# Substitutions in a nanobody against ThiamineS protein

The target was the ThiamineS protein from Desulfovibrionaceae.

Target sequence: MKITLLCYATFAVKSPENSEAYPISEGETVTDVLERVGIPIDEVKIVFINGKSSKFDAVLQDGDRVGVFPAVGGG

Starting nanobody, numbered sequentially along the chain: ELQLVESGGGLVQAGGSLTVSCAASGDTSGILLMGWSRQAPGKERELVAEIFIDGSTDYADTVKGRFTISRDNAKNTLYLQMNSLKPEDTAMYYCAADRDTDRRSREHWGQGTQVTVSG

The two are predicted to dock like this:
Amino acid sequence: MKITLLCYATFAVKSPENSEAYPISEGETVTDVLERVGIPIDEVKIVFINGKSSKFDAVLQDGDRVGVFPAVGGG
Amino acid sequence: ELQLVESGGGLVQAGGSLTVSCAASGDTSGILLMGWSRQAPGKERELVAEIFIDGSTDYADTVKGRFTISRDNAKNTLYLQMNSLKPEDTAMYYCAADRDTDRRSREHWGQGTQVTVSG
């Protein structure tokens, strides 16, 4: 199974090389992927799955487009 | 193609208010957020405010309580209401958008509108 992972703004440096076809296992959540790529959950403002805001515990499906945006901040 | 055009900049006295606008035209499908950034002379561009498609907002600490971002979805127009302006707010203000089909963050920028706060 694979997803498209879009790491926006300051998260762009965390984007894996295979982000357009990022491998996932059945039952994996947004949290699992973010931890694997090294994005701290407490720095995330919002997650989109297929253009809709979603929870961190959402289970991912094959072909999902997952976008992750950081909170606006000073650091 | 998505086009962003800012307007409403100008000269304002310290303590005053100003609203800047950004009109989005062309291919506006798939927009996940729109936002304002600013760049003062000799400084790097900094993020000021964002509004996401679900209506949620986020602000830089330096403008919280003074600036309000809003969007009129029917007109595809982004607004930044700026109150209690300070000389430190003097900058070129840029509109930006991110779409779910973009390959990179913040690929779509306007030309900017100048805000000058005297006082």

All structures and outcomes here were predicted by a model, and none was measured in an experiment.

## D54A and D98R

Together, D54A in the nanobody's CDR2 and D98R in its CDR3 were predicted to weaken binding relative to the starting design, which remained the baseline. Binder D54 had only grazed target I46 and S53, while D98 had rested against target Y8 and F69. The model could not place the variant confidently, and the two substitutions' effects could not be separated.

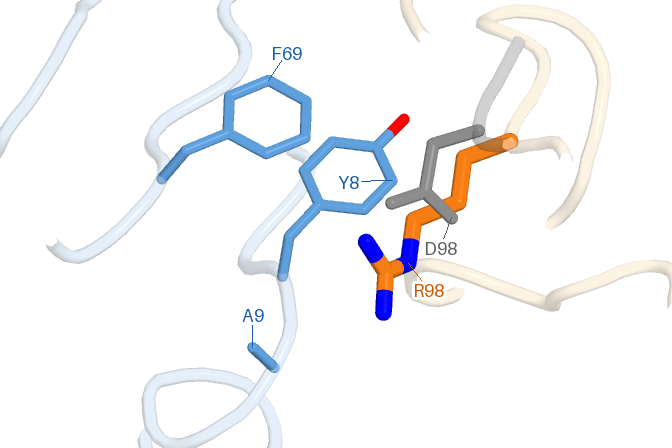
D98R beside target Y8, A9 and F69, with the old side chain gray, the new one orange and target residues blue. Each close-up shows one of several predicted models, with close polar atoms joined by dashes; a bond that most other predictions lack is treated as absent in the text.

## F52M

Computed binding went down with F52M in CDR2. The phenylalanine had lain against target K45, I46, F48 and F69, a largely nonpolar patch, and no reliable complex emerged without it. Methionine is also hydrophobic, but its flexible chain may have been a poor substitute for a flat, rigid ring.

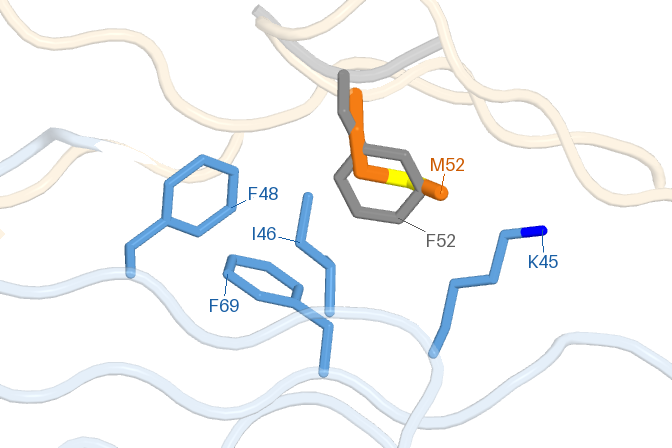
F52M among target K45, I46, F48 and F69.

## F52T

F52T also made the nanobody less likely to bind, by the model, and left its placement uncertain. Small and partly polar, threonine probably could not span the target patch from K45 to F69. Both replacements pointed to a need for the ring's size and shape, and F52 stayed.

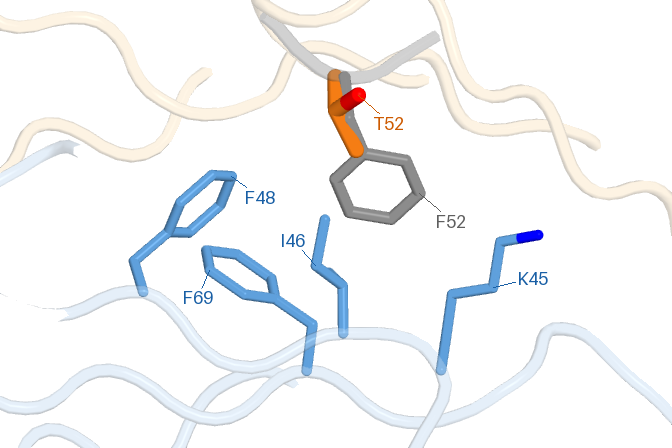
F52T among target K45, I46, F48 and F69.

## D98L

D98L in CDR3 was predicted to strengthen binding and became the baseline. Leucine met the same target rings as aspartate, Y8 and F69. Burying a charge costs favorable interactions with water, so a nonpolar side chain plausibly suited this spot better, a reading consistent with the earlier variant containing arginine. Nearby, binder L32 lost contact with both rings, while the D102 backbone gained a hydrogen bond to target Y8.

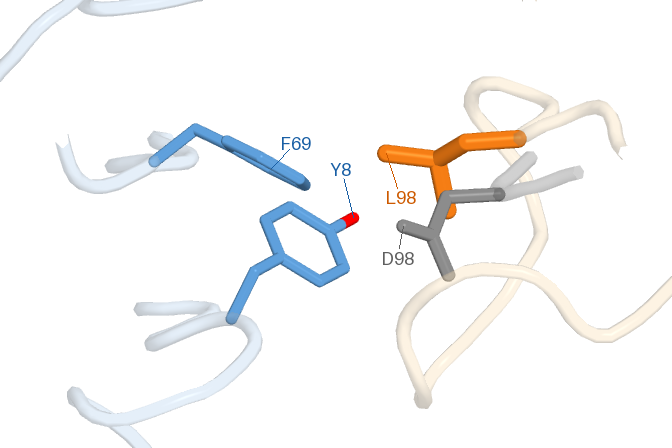
D98L beside target Y8 and F69.

## I53K

Predicted binding was reduced by I53K in CDR2, so the baseline stood. Lysine kept isoleucine's contact with target F48 and added a hydrogen bond to the target G51 backbone. However, binder E50, D54 and S105 lost their packing against target F69, I46 and Y8, respectively, which may have outweighed the new bond.

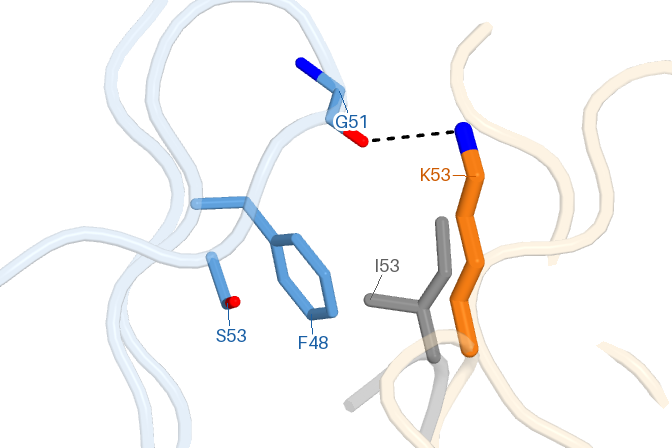
I53K near target F48, G51 and S53.

## R103G and S105Y

With R103G and S105Y in CDR3, computed binding fell sharply. Binder R103 had formed a salt bridge with target E20, and S105 had sat against target Y8 and F69. Tyrosine might have crowded that space, but the variant had no dependable structure, and neither substitution could be singled out.

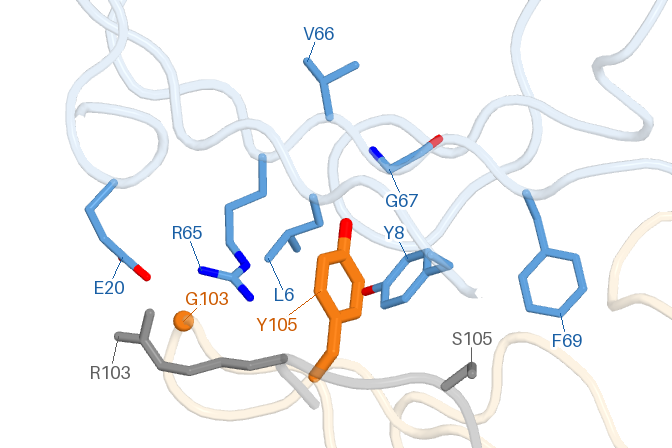
S105Y and R103G overlaid on the earlier design's pose, near target Y8, E20, R65 and F69.

## T57H and D58A

The CDR2 pair T57H and D58A was predicted to weaken binding greatly. The binder T57 backbone had hydrogen-bonded to target K45, while D58 had touched target K45 and V72 and hydrogen-bonded to the latter's backbone. Alanine cannot supply that side-chain bond, though histidine may also have contributed to the loss. The model found no convincing arrangement for the complex.

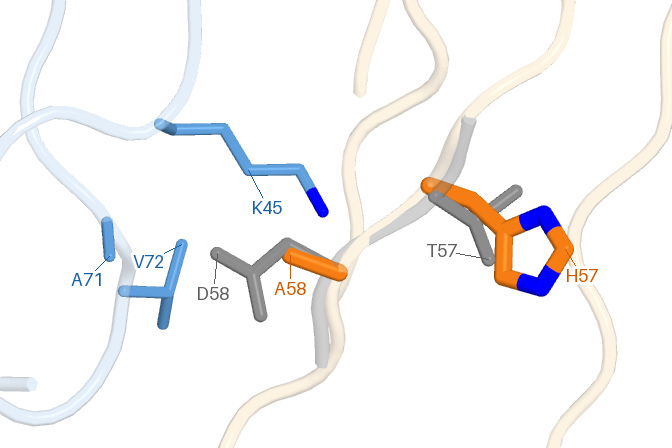
D58A and T57H overlaid on the earlier design's pose, with target K45, A71 and V72.

## L32S and S105M

Combining L32S in CDR1 with S105M in CDR3 made binding far less likely, by the model, and the variant could not be positioned reliably. Binder L32 had covered target F48 and G51, and S105 had adjoined target Y8 and F69. Lost hydrophobic surface at the first site, extra bulk at the second, or both could have been responsible.

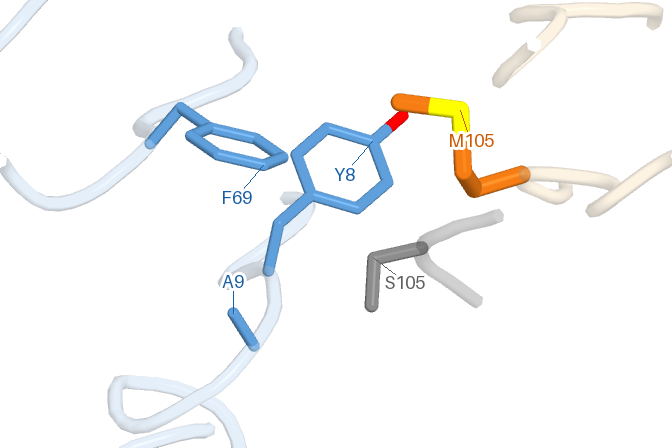
S105M overlaid on the earlier design's pose, with target Y8, A9 and F69.

## R103L

R103L lowered computed binding. The salt bridge to target E20 disappeared, and leucine only brushed target L6 and Y8, while binder S105 lost its packing on Y8. Leucine apparently brought hydrophobic bulk with little to bury it against. The baseline still carried only D98L.

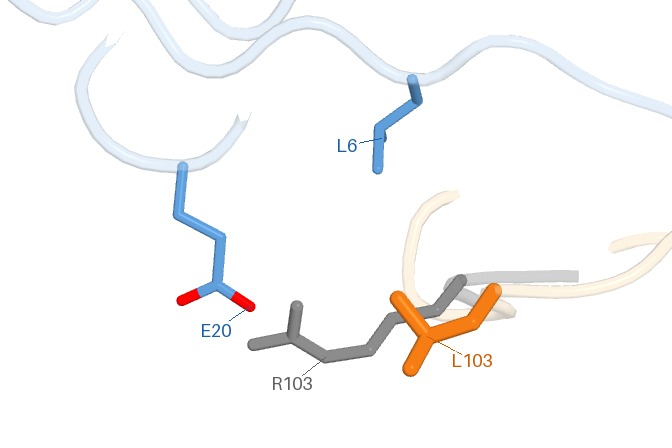
R103L near target L6 and E20.

## L33A and I53K

Predicted binding improved when L33A in CDR1 accompanied I53K, and both entered the baseline. Alanine still touched target F69, and lysine again bonded to the target G51 backbone. Binder L32 regained contact with target F69, and the R99 backbone recovered a hydrogen bond to target Y8. Since I53K alone had been unfavorable, L33A made the difference in this pairing, perhaps by giving neighboring loops room to settle.

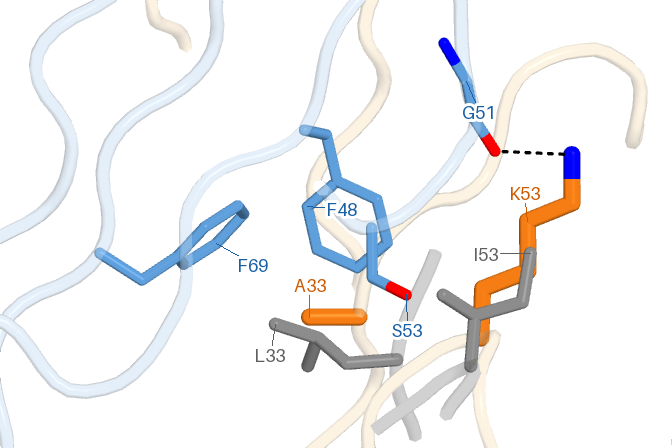
I53K and L33A with target F48, G51, S53 and F69.

## T101A

T101A in CDR3 was predicted to weaken binding. Both threonine and alanine merely skimmed target R65, so direct contacts did not explain the result. Binder R104 lost hydrogen bonds to target S19 and the E17 backbone, suggesting that threonine helped to hold the loop's shape.

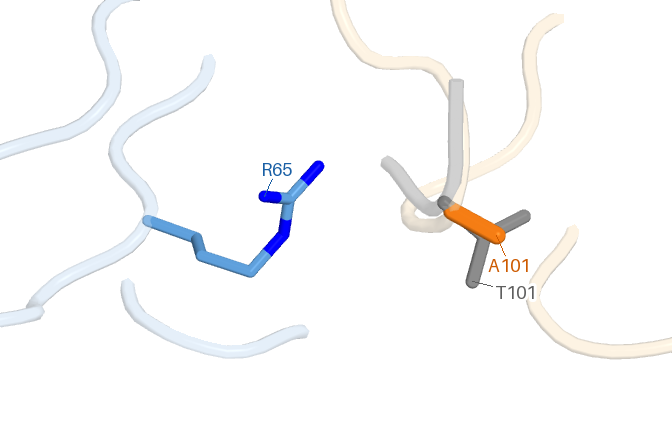
T101A beside target R65.

## K53I and T101V

Computed binding dropped with K53I and T101V. Isoleucine still met target F48 but could not bond to the target G51 backbone, and valine made no lasting contact. The binder R99 and D100 backbones also lost hydrogen bonds, although D100 gained a salt bridge to target R65. Either substitution could have caused the drop, and neither was kept.

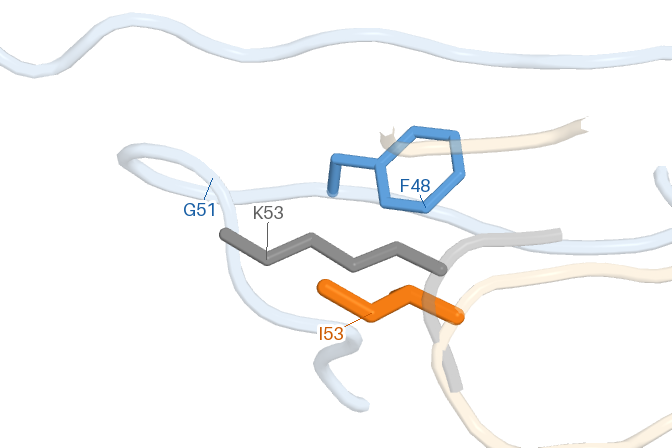
K53I beside target F48 and G51.

## D100F

By the model, D100F in CDR3 left the nanobody less likely to bind. Aspartate had hydrogen-bonded to the target G51 backbone and, through its own backbone, to target R65. Phenylalanine instead leaned on target N50, G51 and R65, and binder R104 again lost its bonds to target E17 and S19. This polar region seemed to favor hydrogen bonding over aromatic bulk.

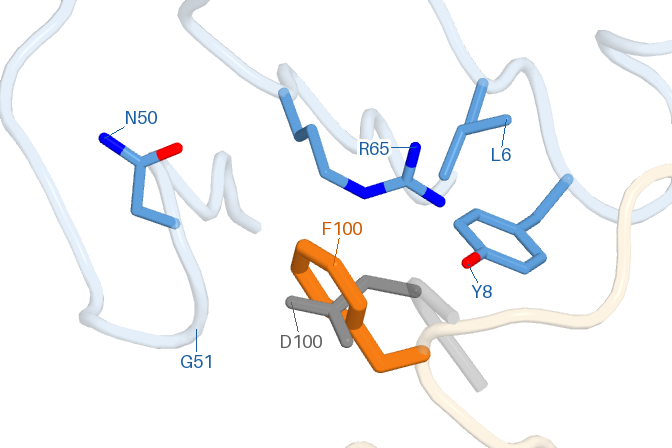
D100F among target L6, Y8, N50, G51 and R65.

## A33L and E107M

A33L, paired with E107M in CDR3, reduced predicted binding. Leucine touched target F69 as alanine had, while methionine lost glutamate's faint contact with target A9. Among several shifts, the bond between the binder R99 backbone and target Y8 disappeared. That fitted a preference for alanine at binder position 33, although E107M could also have mattered.

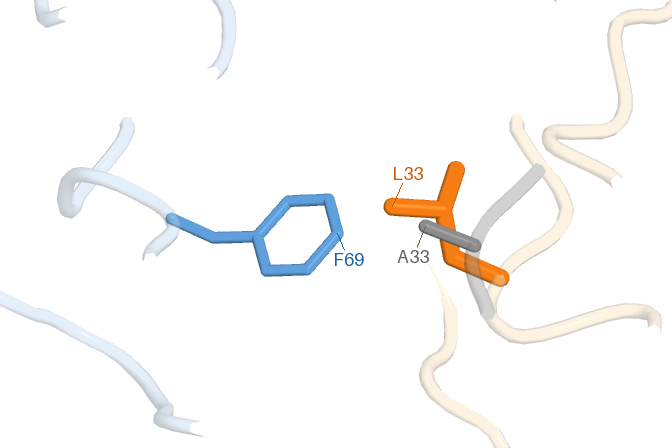
A33L beside target F69.

## R104L

Predicted binding was essentially unchanged by R104L in CDR3, and the baseline kept arginine. R104 had made a salt bridge with target E20 and hydrogen bonds to target S19 and the E17 backbone, whereas leucine simply rested against E20. Those polar contacts appeared dispensable, so their loss alone was unlikely to explain T101A or D100F.

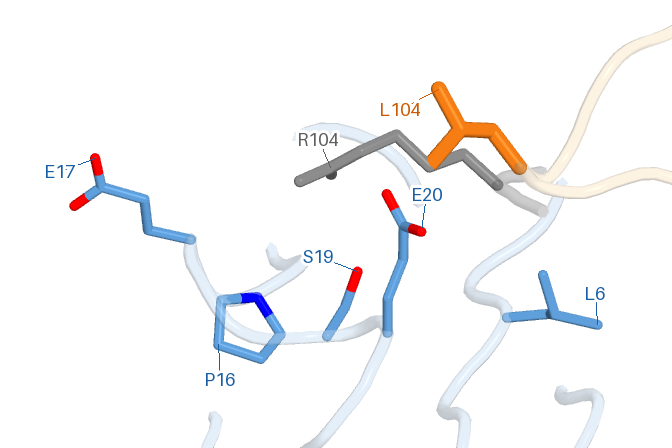
R104L near target L6, P16, E17, S19 and E20.

## K53D and R103G

The variant carrying K53D and R103G was much less likely to bind, by the model, and gave no trustworthy complex. Binder K53 had contacted target F48 and G51, and R103 had paired with target E20. Aspartate lacks both lysine's long nonpolar stem and its hydrogen-bond donor, a possible cause that this pair alone could not establish.

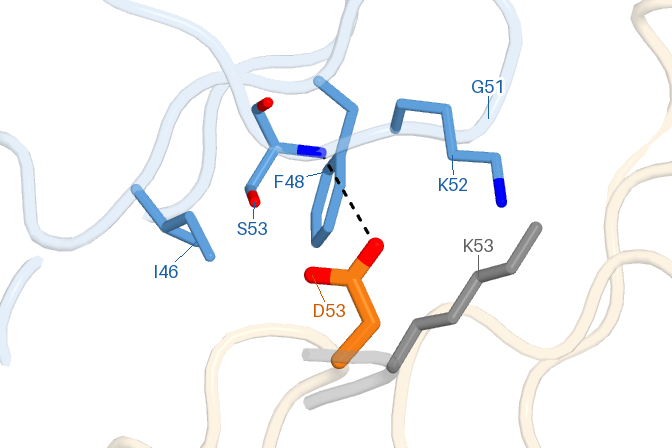
K53D near target I46, F48, G51, K52 and S53.

## L32H

Computed binding went down steeply with L32H in CDR1. In the baseline, leucine had nestled among target Y8, F48, G51 and F69. The more polar, rigid histidine probably suited this aromatic cluster poorly, though the variant's placement was too uncertain to show how.

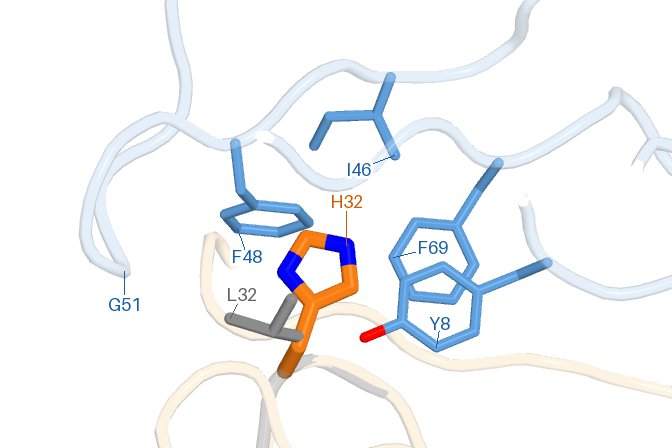
L32H overlaid on the earlier design's pose, among target Y8, I46, F48, G51 and F69.

## R103G

On its own, R103G was predicted to strengthen binding greatly, and it was kept. Glycine gave up the salt bridge to target E20 and made no stable contact itself. Around it, however, binder D100 gained packing on target L6 and a salt bridge with target R65, and D54 gained a hydrogen bond to target S53, while some backbone bonds to R65 were lost.

Because leucine at this position had been unfavorable on an earlier baseline, glycine's small size or backbone freedom may have let CDR3 rearrange. The result also cast suspicion on its previous partners, especially K53D, which had been tested on this same baseline.

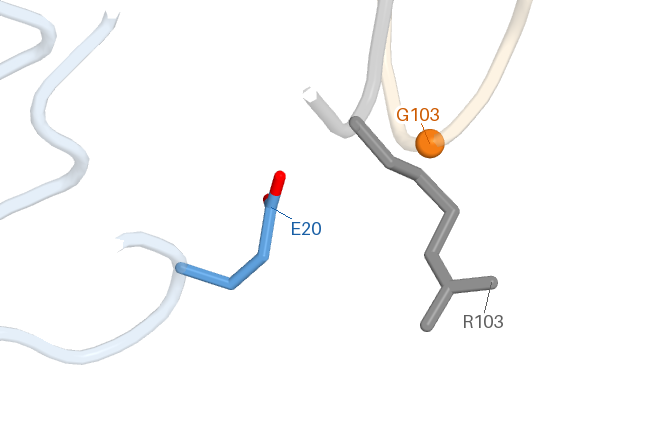
R103G near target E20.

## The final design and what the predictions favored

The best design carried L33A, I53K, D98L and R103G. Its interface was modelled with confidence, and its predicted binding was far stronger than the starting design's.

Final sequence: ELQLVESGGGLVQAGGSLTVSCAASGDTSGILAMGWSRQAPGKERELVAEIFKDGSTDYADTVKGRFTISRDNAKNTLYLQMNSLKPEDTAMYYCAALRDTDGRSREHWGQGTQVTVSG

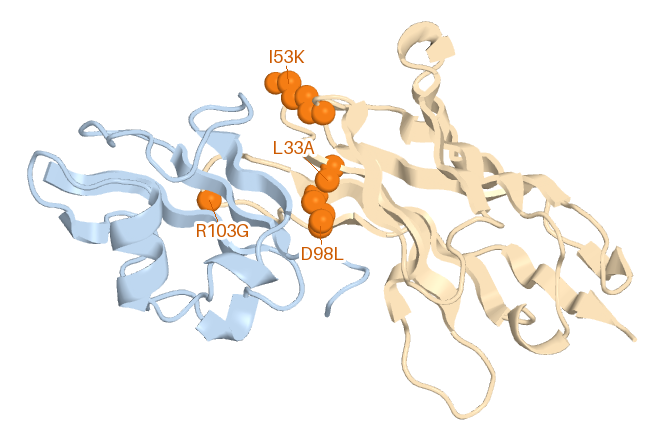
The final complex, with the target pale blue, the binder pale orange and side chains that differ from the start as orange spheres.

The predictions favored nonpolar cover for target Y8, F48 and F69, supplied by leucines at binder positions 32 and 98, phenylalanine at 52 and a small alanine at 33. Around this core they favored polar partners: binder K53, when accompanied by A33, for the target G51 backbone, D58 for the target V72 backbone, and D100 for target R65. Within CDR3, threonine at 101 and glycine at 103 were preferred, probably for loop shape, while 104 tolerated leucine.

The model disfavored replacing the binder's F52 ring, putting polar residues at 32 or charge at 98, and introducing hydrophobic bulk at 100 or 103. Aspartate at 53 also looked harmful. Large residues at 105 and changes at 57 and 58 called for caution, though that evidence came only from paired substitutions.